# Reshaping a nanobody against Phytoplasma ribonuclease P protein

The target is the protein component of ribonuclease P from Phytoplasma, and the binder is a nanobody. Every structure and binding outcome here is computed from modeled complexes, not measured.

Target sequence: MKKKFIIKKDIDISNILKLKKSIGNPFFVLYYSKNKNQTHFKFALSIGKKYGKAYERNLIKRRLRMIIHEFHILIDFKISFVLVIKPKAKNLTFQQIKEDFFILLKKSNLII

Starting nanobody: EVQLVESGGGLVQAGGSLRLSCVASGITISKRYMAWYRQPPGNERDWVATIYKGKTGSADSVKGRFTVSRDNAKNTLYLQMNSLEPEDTATYYCWDLQSNIWGQGTLVTVSS

Predicted starting complex, target first:
């Protein structure tokens, strides 16, 4: 996944979270906003230490970046989102993570 | 009941081309998110290419060589594979996201 799609500044992440436009389930919470001046979507992944050990947190983040790359054509280019990863997500297989993330995208009206 | 049936696999020399077909029944494939995956021998299933409405995307490893398309009149999804490499050897699967139905797969073997 190219670095241009990643939200780099903490203030930008914080601004998205403050908008309170979110949808969640037992595994993830998806926060999002629209920016008319964007030429491509942006995202950040957020995960706490309660999830597990560093290698476990890195594994789920790597898997989610692969999934976001796969689904990139579905995502409105004006969208910036933060995906919060909850501890229960550790029990999901790669395919289950993919299916659950797609459902979240669909429910949040981020799919074009 | 949804069925996806892949065909067009076979043995081909490196540098060659193949076109895979996935015929759908029980759904109308137009405007749906559908994808090709492949499973190399002894490995997990990997994403190859995706089509959604008028947009397509592909994995970096096949970008520029593989093209996904569909013929709505024939209710058929295609994968055109050019410049094949031995690393492309795998069973190729068609997938419909909405129904979460997979085809049976078609084996592609690329010899050096």
């Amino acid at each position: 996944m190219k670095k241009k799609f990643i939200i780099k500044k903490d203030i930008d992440i914080s601004n998205i979270l403050k908008l309170k436009k979110s949808i969640g389930n037992p595994f993830f919470v998806l926060y999002y906003s629209k920016n008319k001046n964007q030429t491509h979507f942006k995202f950040a992944l957020s995960i706490g230490k309660k999830y597990g050990k560093a290698y476990e947190r890195n594994l789920i983040k790597r898997r989610l970046r692969m999934i976001i790359h796969e689904f990139h054509i579905l995502i409105d280019f004006k969208i910036s989102f933060v995906l919060v990863i909850k501890p229960k997500a550790k029990n999901l297989t790669f395919q289950q993570i993919k299916e659950d993330f797609f459902i979240l995208l669909k429910k949040s009206n981020l799919i074009i | 009941e949804v069925q996806l049936v892949e065909s067009g696999g076979g043995l081909v020399q490196a540098g060659g081309s193949l076109r895979l077909s996935c015929v759908a029944s029980g759904i109308t494939i137009s405007k749906r998110y559908m994808a090709w995956y492949r499973q190399p021998p002894g490995n997990e299933r990997d994403w190859v290419a995706t089509i959604y409405k008028g947009k397509t995307g592909s994995a970096d490893s096949v970008k520029g060589r593989f093209t996904v398309s569909r013929d709505n009149a024939k209710n058929t999804l295609y994968l055109q594979m050019n410049s094949l490499e031995p690393e492309d050897t795998a069973t190729y699967y068609c997938w419909d996201l909405q129904s979460n139905i997979w085809g049976q797969g078609t084996l592609v073997t690329v010899s050096s």

Numbering runs sequentially along each chain, not by an antibody scheme.

The nanobody sits against a largely helical surface. In CDR1, its Y33 rests on target F71 and L74 and hydrogen-bonds to the backbone of E70. In CDR2, T50 and K55 lean on target I73, while Y52 covers target L74, I111 and I112 and bonds to the I112 backbone. CDR3's L97 meets target F102. From the framework, Y37 hydrogen-bonds to target E70 and K98, and W47 lies against target E70.

Each trial modifies the reference, the best design so far.

## Trial 1

Problem: What does W95->T do in CDR3?

Solution: The variant is a poorer predicted binder. Binder W95 only grazes target Q95 and K98, yet with threonine the nanobody cannot be placed reliably. The large ring may support the binder's own structure.

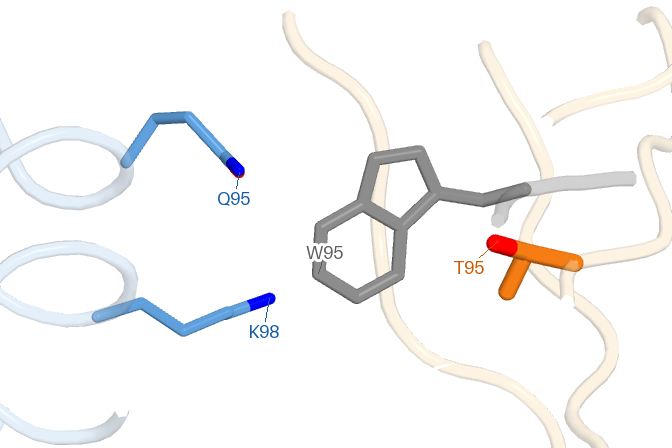
W95->T near target Q95 and K98, with the old side chain gray, the new one orange and target residues blue. The close-ups each come from a single predicted structure, whose polar contacts are dashed; a bond that most other predictions lack is treated as absent in the text.

## Trial 2

Problem: How does T56->M + S58->Y + L97->V fare?

Solution: It underperforms in silico, with no dependable pose. Valine may fall short of target F102, or the larger CDR2 residues may crowd target I73 and H69; the effects cannot be separated.

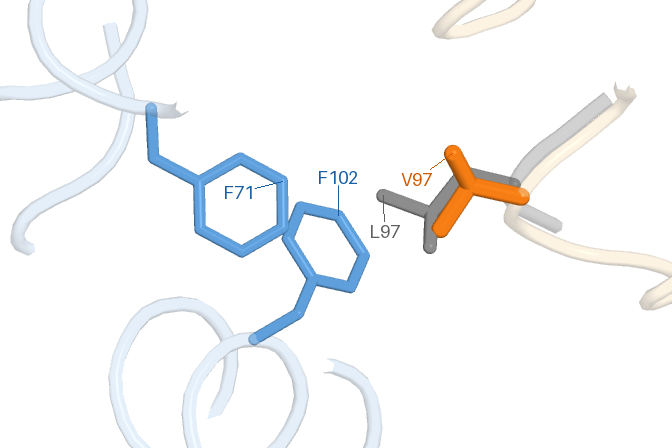
L97->V, overlaid on the earlier pose, with target F71 and F102.

## Trial 3

Problem: What happens with T50->I in CDR2?

Solution: Predicted affinity is lower. Threonine rests against target I73, whereas isoleucine leaves the docking uncertain. Extra bulk or the missing hydroxyl could be responsible.

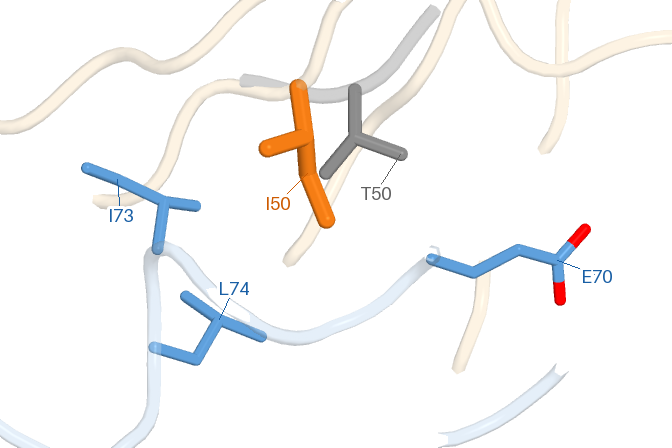
T50->I beside target E70, I73 and L74.

## Trial 4

Problem: What about Y33->W + T50->E + K55->Y?

Solution: It comes out behind in the prediction. The replacements alter residues touching target E70, F71, I73 and L74, and no convincing complex emerges. One possible cause is a new negative charge near target E70.

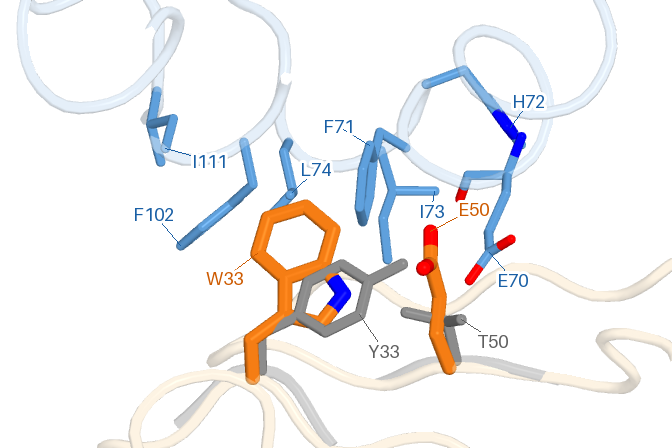
Y33->W + T50->E, overlaid on the earlier pose, with target E70 through L74, F102 and I111.

## Trial 5

Problem: What follows from K55->R + L97->Y + N100->R?

Solution: This is a better predicted binder and becomes the reference. Binder R55 keeps target I73 and adds I112. Binder Y97 retains target F102, packs against E70 and F71, and hydrogen-bonds to E70, which leucine's side chain cannot do. Where N100 skimmed target Q95, R100 forms a salt bridge with target E99.

The pose also shifts, bringing binder Y33 onto target F102 and I111, and binder Q98 into a hydrogen bond with target K106. No single replacement can take the credit.

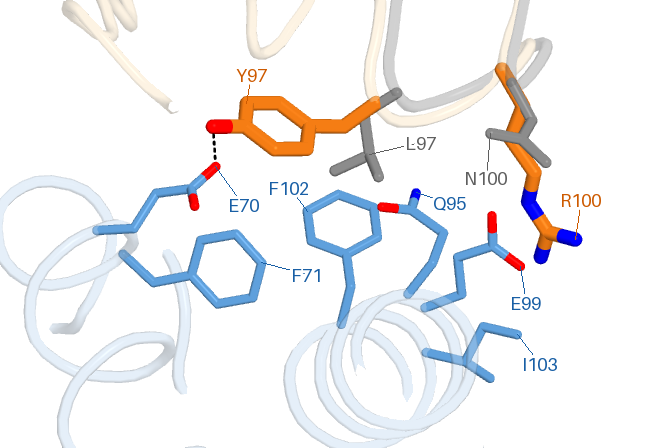
L97->Y + N100->R among target E70, F71, E99 and F102.

## Trial 6

Problem: How does K53->R fare in CDR2?

Solution: Predicted affinity hardly moves, so lysine stays. Neither side chain holds a consistent target contact here.

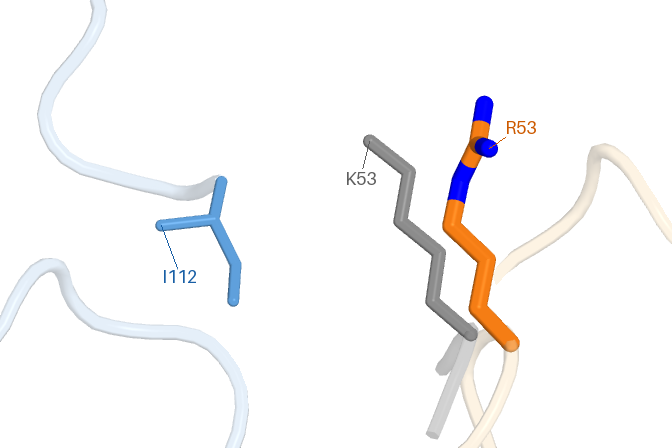
K53->R near target I112.

## Trial 7

Problem: What does I51->V do?

Solution: The variant is about level in silico and is not kept. Both residues merely brush target I73.

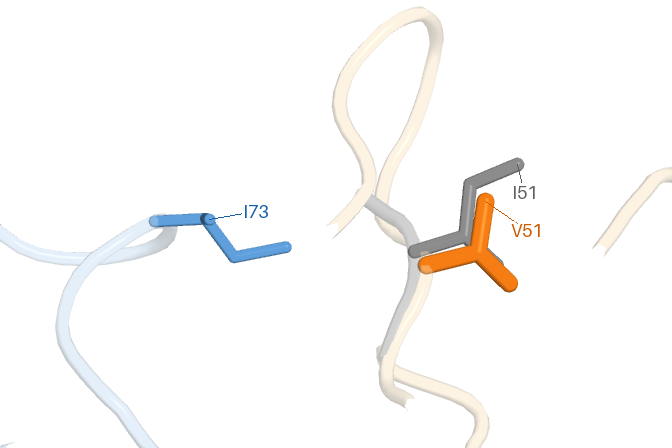
I51->V near target I73.

## Trial 8

Problem: What happens with T50->V + T56->D + Y97->W?

Solution: Predicted affinity is lower. Binder positions 50 and 56 meet target I73 much as before. Binder W97 spreads over target F71, K98, E99 and F102 but loses the E70 hydrogen bond. The binder's Y33 also leaves target I111, and its Q98 releases target K106. Any of these changes, or aspartate's charge, could contribute.

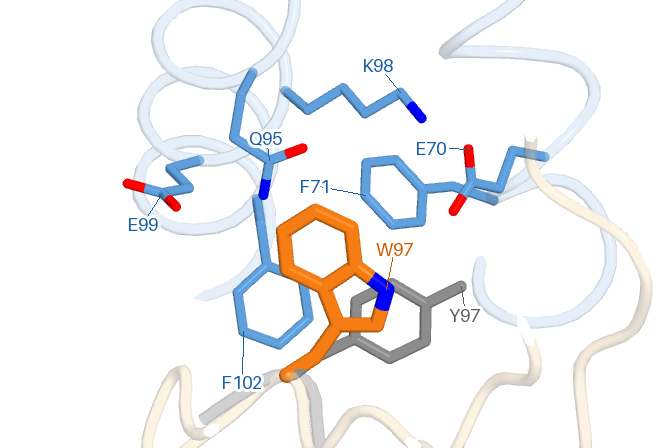
Y97->W among target E70, F71, K98, E99 and F102.

## Trial 9

Problem: What about T50->L?

Solution: The result is a far poorer predicted binder. Threonine's packing against target I73 gives way to an unresolved pose. Together with isoleucine's result, this suggests little room for larger hydrophobic side chains.

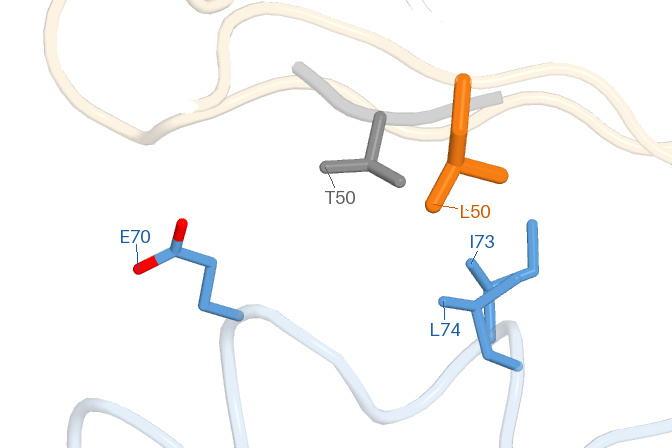
T50->L beside target E70, I73 and L74.

## Trial 10

Problem: What does Y52->W do in CDR2?

Solution: It outperforms the reference in silico and is carried forward. Like tyrosine, tryptophan covers target L74 and I112 and bonds to the I112 backbone. Meanwhile binder Q98 loses its bond to target K106. The contacts do not explain the gain, though a broader ring may cover this hydrophobic patch better.

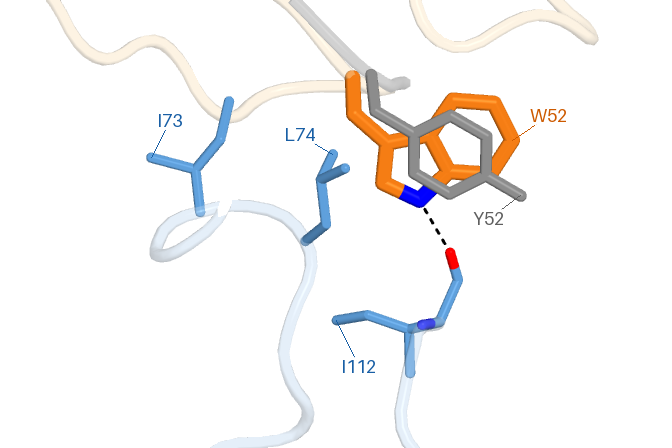
Y52->W with target I73, L74 and I112.

## Trial 11

Problem: How does G57->P + Y97->W + Q98->L fare?

Solution: It comes out far behind in the prediction, without a trustworthy pose. Proline may distort CDR2 where glycine skirts target H72 and I73, and tryptophan lacks tyrosine's hydroxyl for bonding to target E70. Neither explanation is isolated.

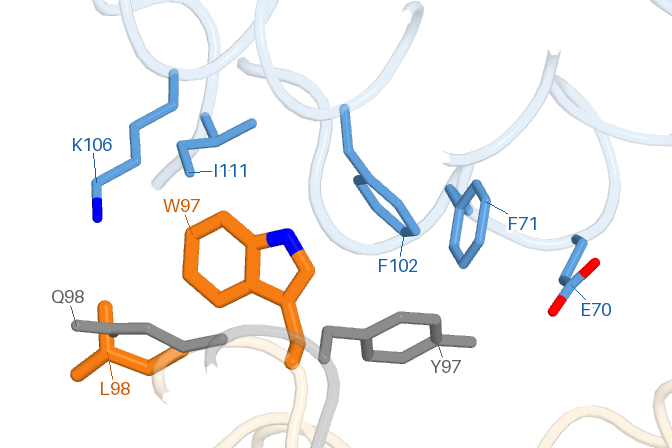
Y97->W + Q98->L with target E70, F71, F102 and K106.

## Trial 12

Problem: What follows from I51->Y + S58->G + Y97->G?

Solution: Predicted affinity is much lower. Binder G97 abandons target E70 and F71 and scarcely reaches F102, while positions 51 and 58 lose their faint contacts. Binder Y33 and W52 pick up some new ones, apparently not enough. Losing the ring at 97 is a plausible cause.

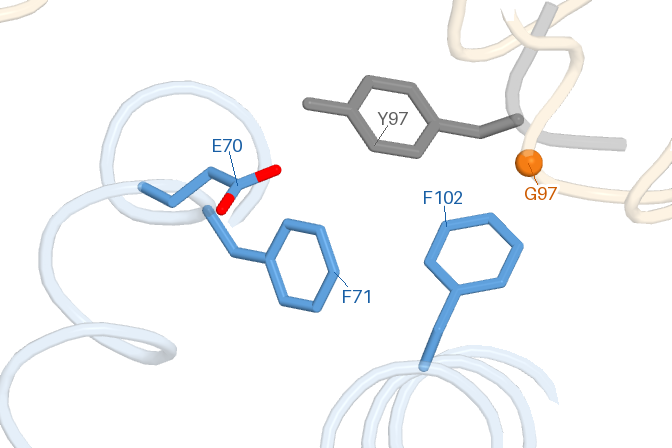
Y97->G with target E70, F71 and F102.

## Trial 13

Problem: What happens with T56->I?

Solution: The prediction is essentially unchanged, and the reference stands. Either side chain sits at the interface's edge, just grazing target I73.

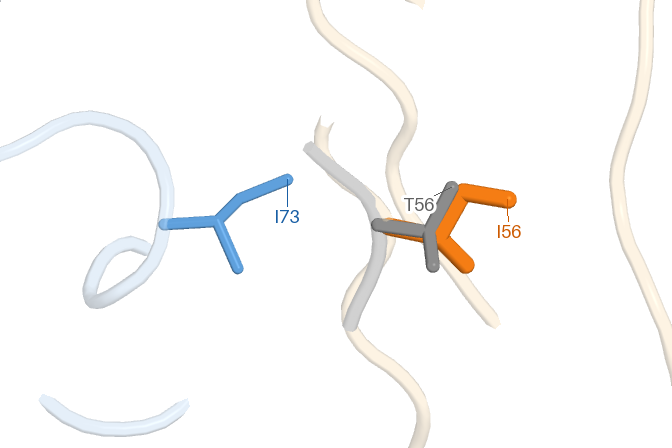
T56->I near target I73.

## Trial 14

Problem: What does Y97->M do in CDR3?

Solution: It roughly ties in silico, so tyrosine stays. Methionine gives up the bond to target E70 but lies against F71, E99 and F102, while binder Y33 gains a bond to target E70. That may compensate, or hydrophobic coverage may matter more at 97 than the bond.

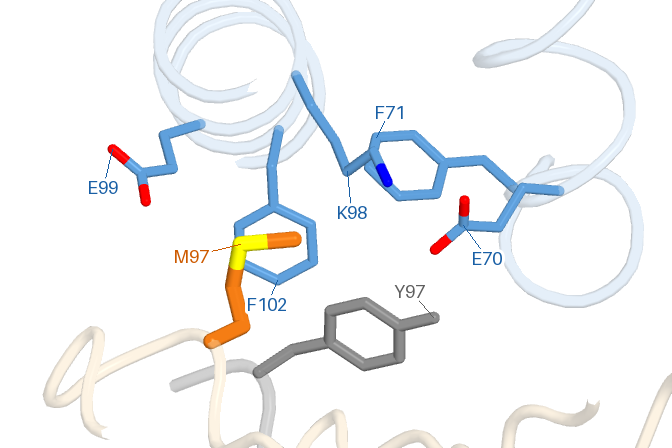
Y97->M among target E70, F71, K98, E99 and F102.

## Trial 15

Problem: What about G57->M?

Solution: The variant underperforms badly in silico. Glycine lies lightly against target H72 and I73; with methionine, no reliable arrangement appears. The position probably needs glycine's small size or backbone freedom, which also fits the proline-containing variant.

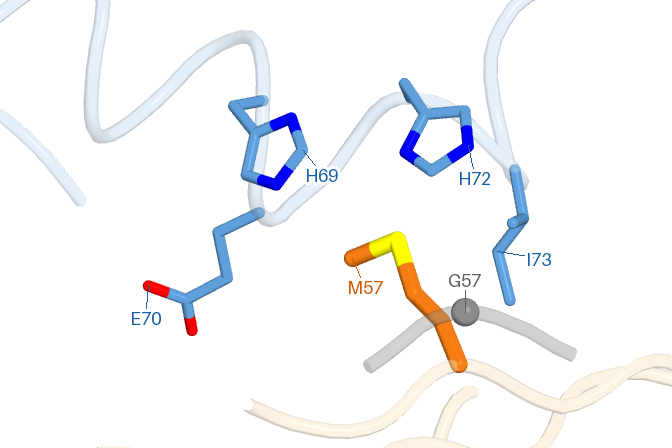
G57->M near target H69, E70, H72 and I73.

## Trial 16

Problem: How does Y33->F fare in CDR1?

Solution: Predicted affinity is higher, making this the reference. Without its hydroxyl, the ring keeps target L74 and F102 and trades I111 for F71 and I73. Binder W52 gains target I73 and I111. Binder T50 swaps packing on target I73 for a bond to the E70 backbone, while binder Y97 stops packing against E70. A nonpolar ring seems to suit these hydrophobic surroundings.

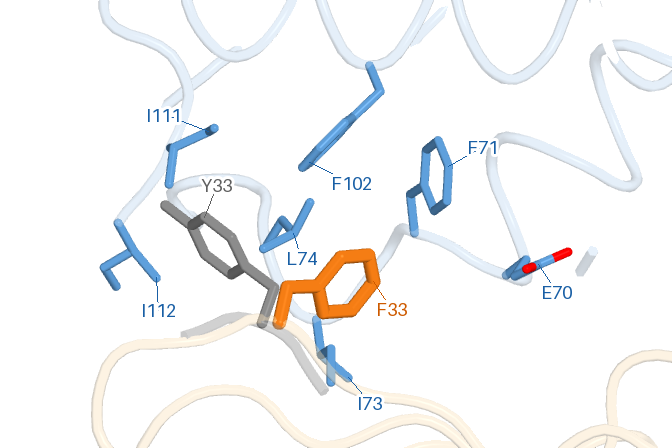
Y33->F among target F71, I73, L74, F102 and I111.

## Trial 17

Problem: What follows from R32->H + T56->I + Q98->H?

Solution: It comes out ahead in the prediction, and all three replacements are kept. Binder H98 settles against target F102, which glutamine only brushed. Binder W95 and Y97 gain packing on target E99 and K98, respectively. The binder's H32 makes no lasting contact, and its I56 remains peripheral. Histidine's ring at 98 may explain the gain, but it is not tested alone.

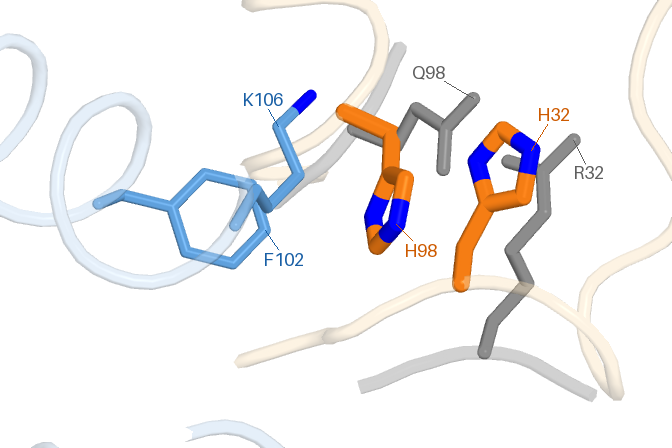
Q98->H + R32->H with target F102 and K106.

## What this target wants

The best design is that of trial 17, a far better predicted binder than the start, with a confidently modeled interface. It carries R32->H + Y33->F + Y52->W + K55->R + T56->I + L97->Y + Q98->H + N100->R.

Final sequence: EVQLVESGGGLVQAGGSLRLSCVASGITISKHFMAWYRQPPGNERDWVATIWKGRIGSADSVKGRFTVSRDNAKNTLYLQMNSLEPEDTATYYCWDYHSRIWGQGTLVTVSS

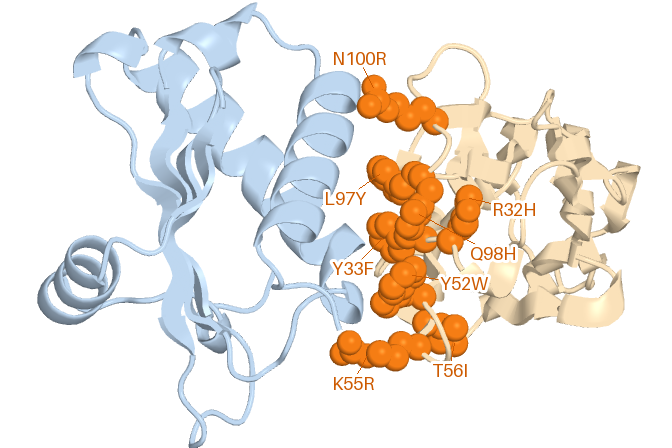
The final complex, with the target pale blue, the binder pale orange and side chains that differ from the start as orange spheres.

The predictions favor aromatic coverage of the target's hydrophobic patch: binder F33 over target F71, I73, L74 and F102, and binder W52 over target I73, L74 and I111. Binder position 97 suits tyrosine or methionine, reaching target F71 and F102.

Around that core, the favored binder keeps Y37 and T50 for hydrogen bonds to target E70, with W47 and W95 providing packing. Its R55, H98 and R100 add contacts to target I112, F102 and E99, respectively, though each arrives with other replacements.

The predictions disfavor larger side chains at binder position 50, replacing G57, and shrinking W95. Valine, glycine and tryptophan at 97 also look unpromising, although they appear only in combinations.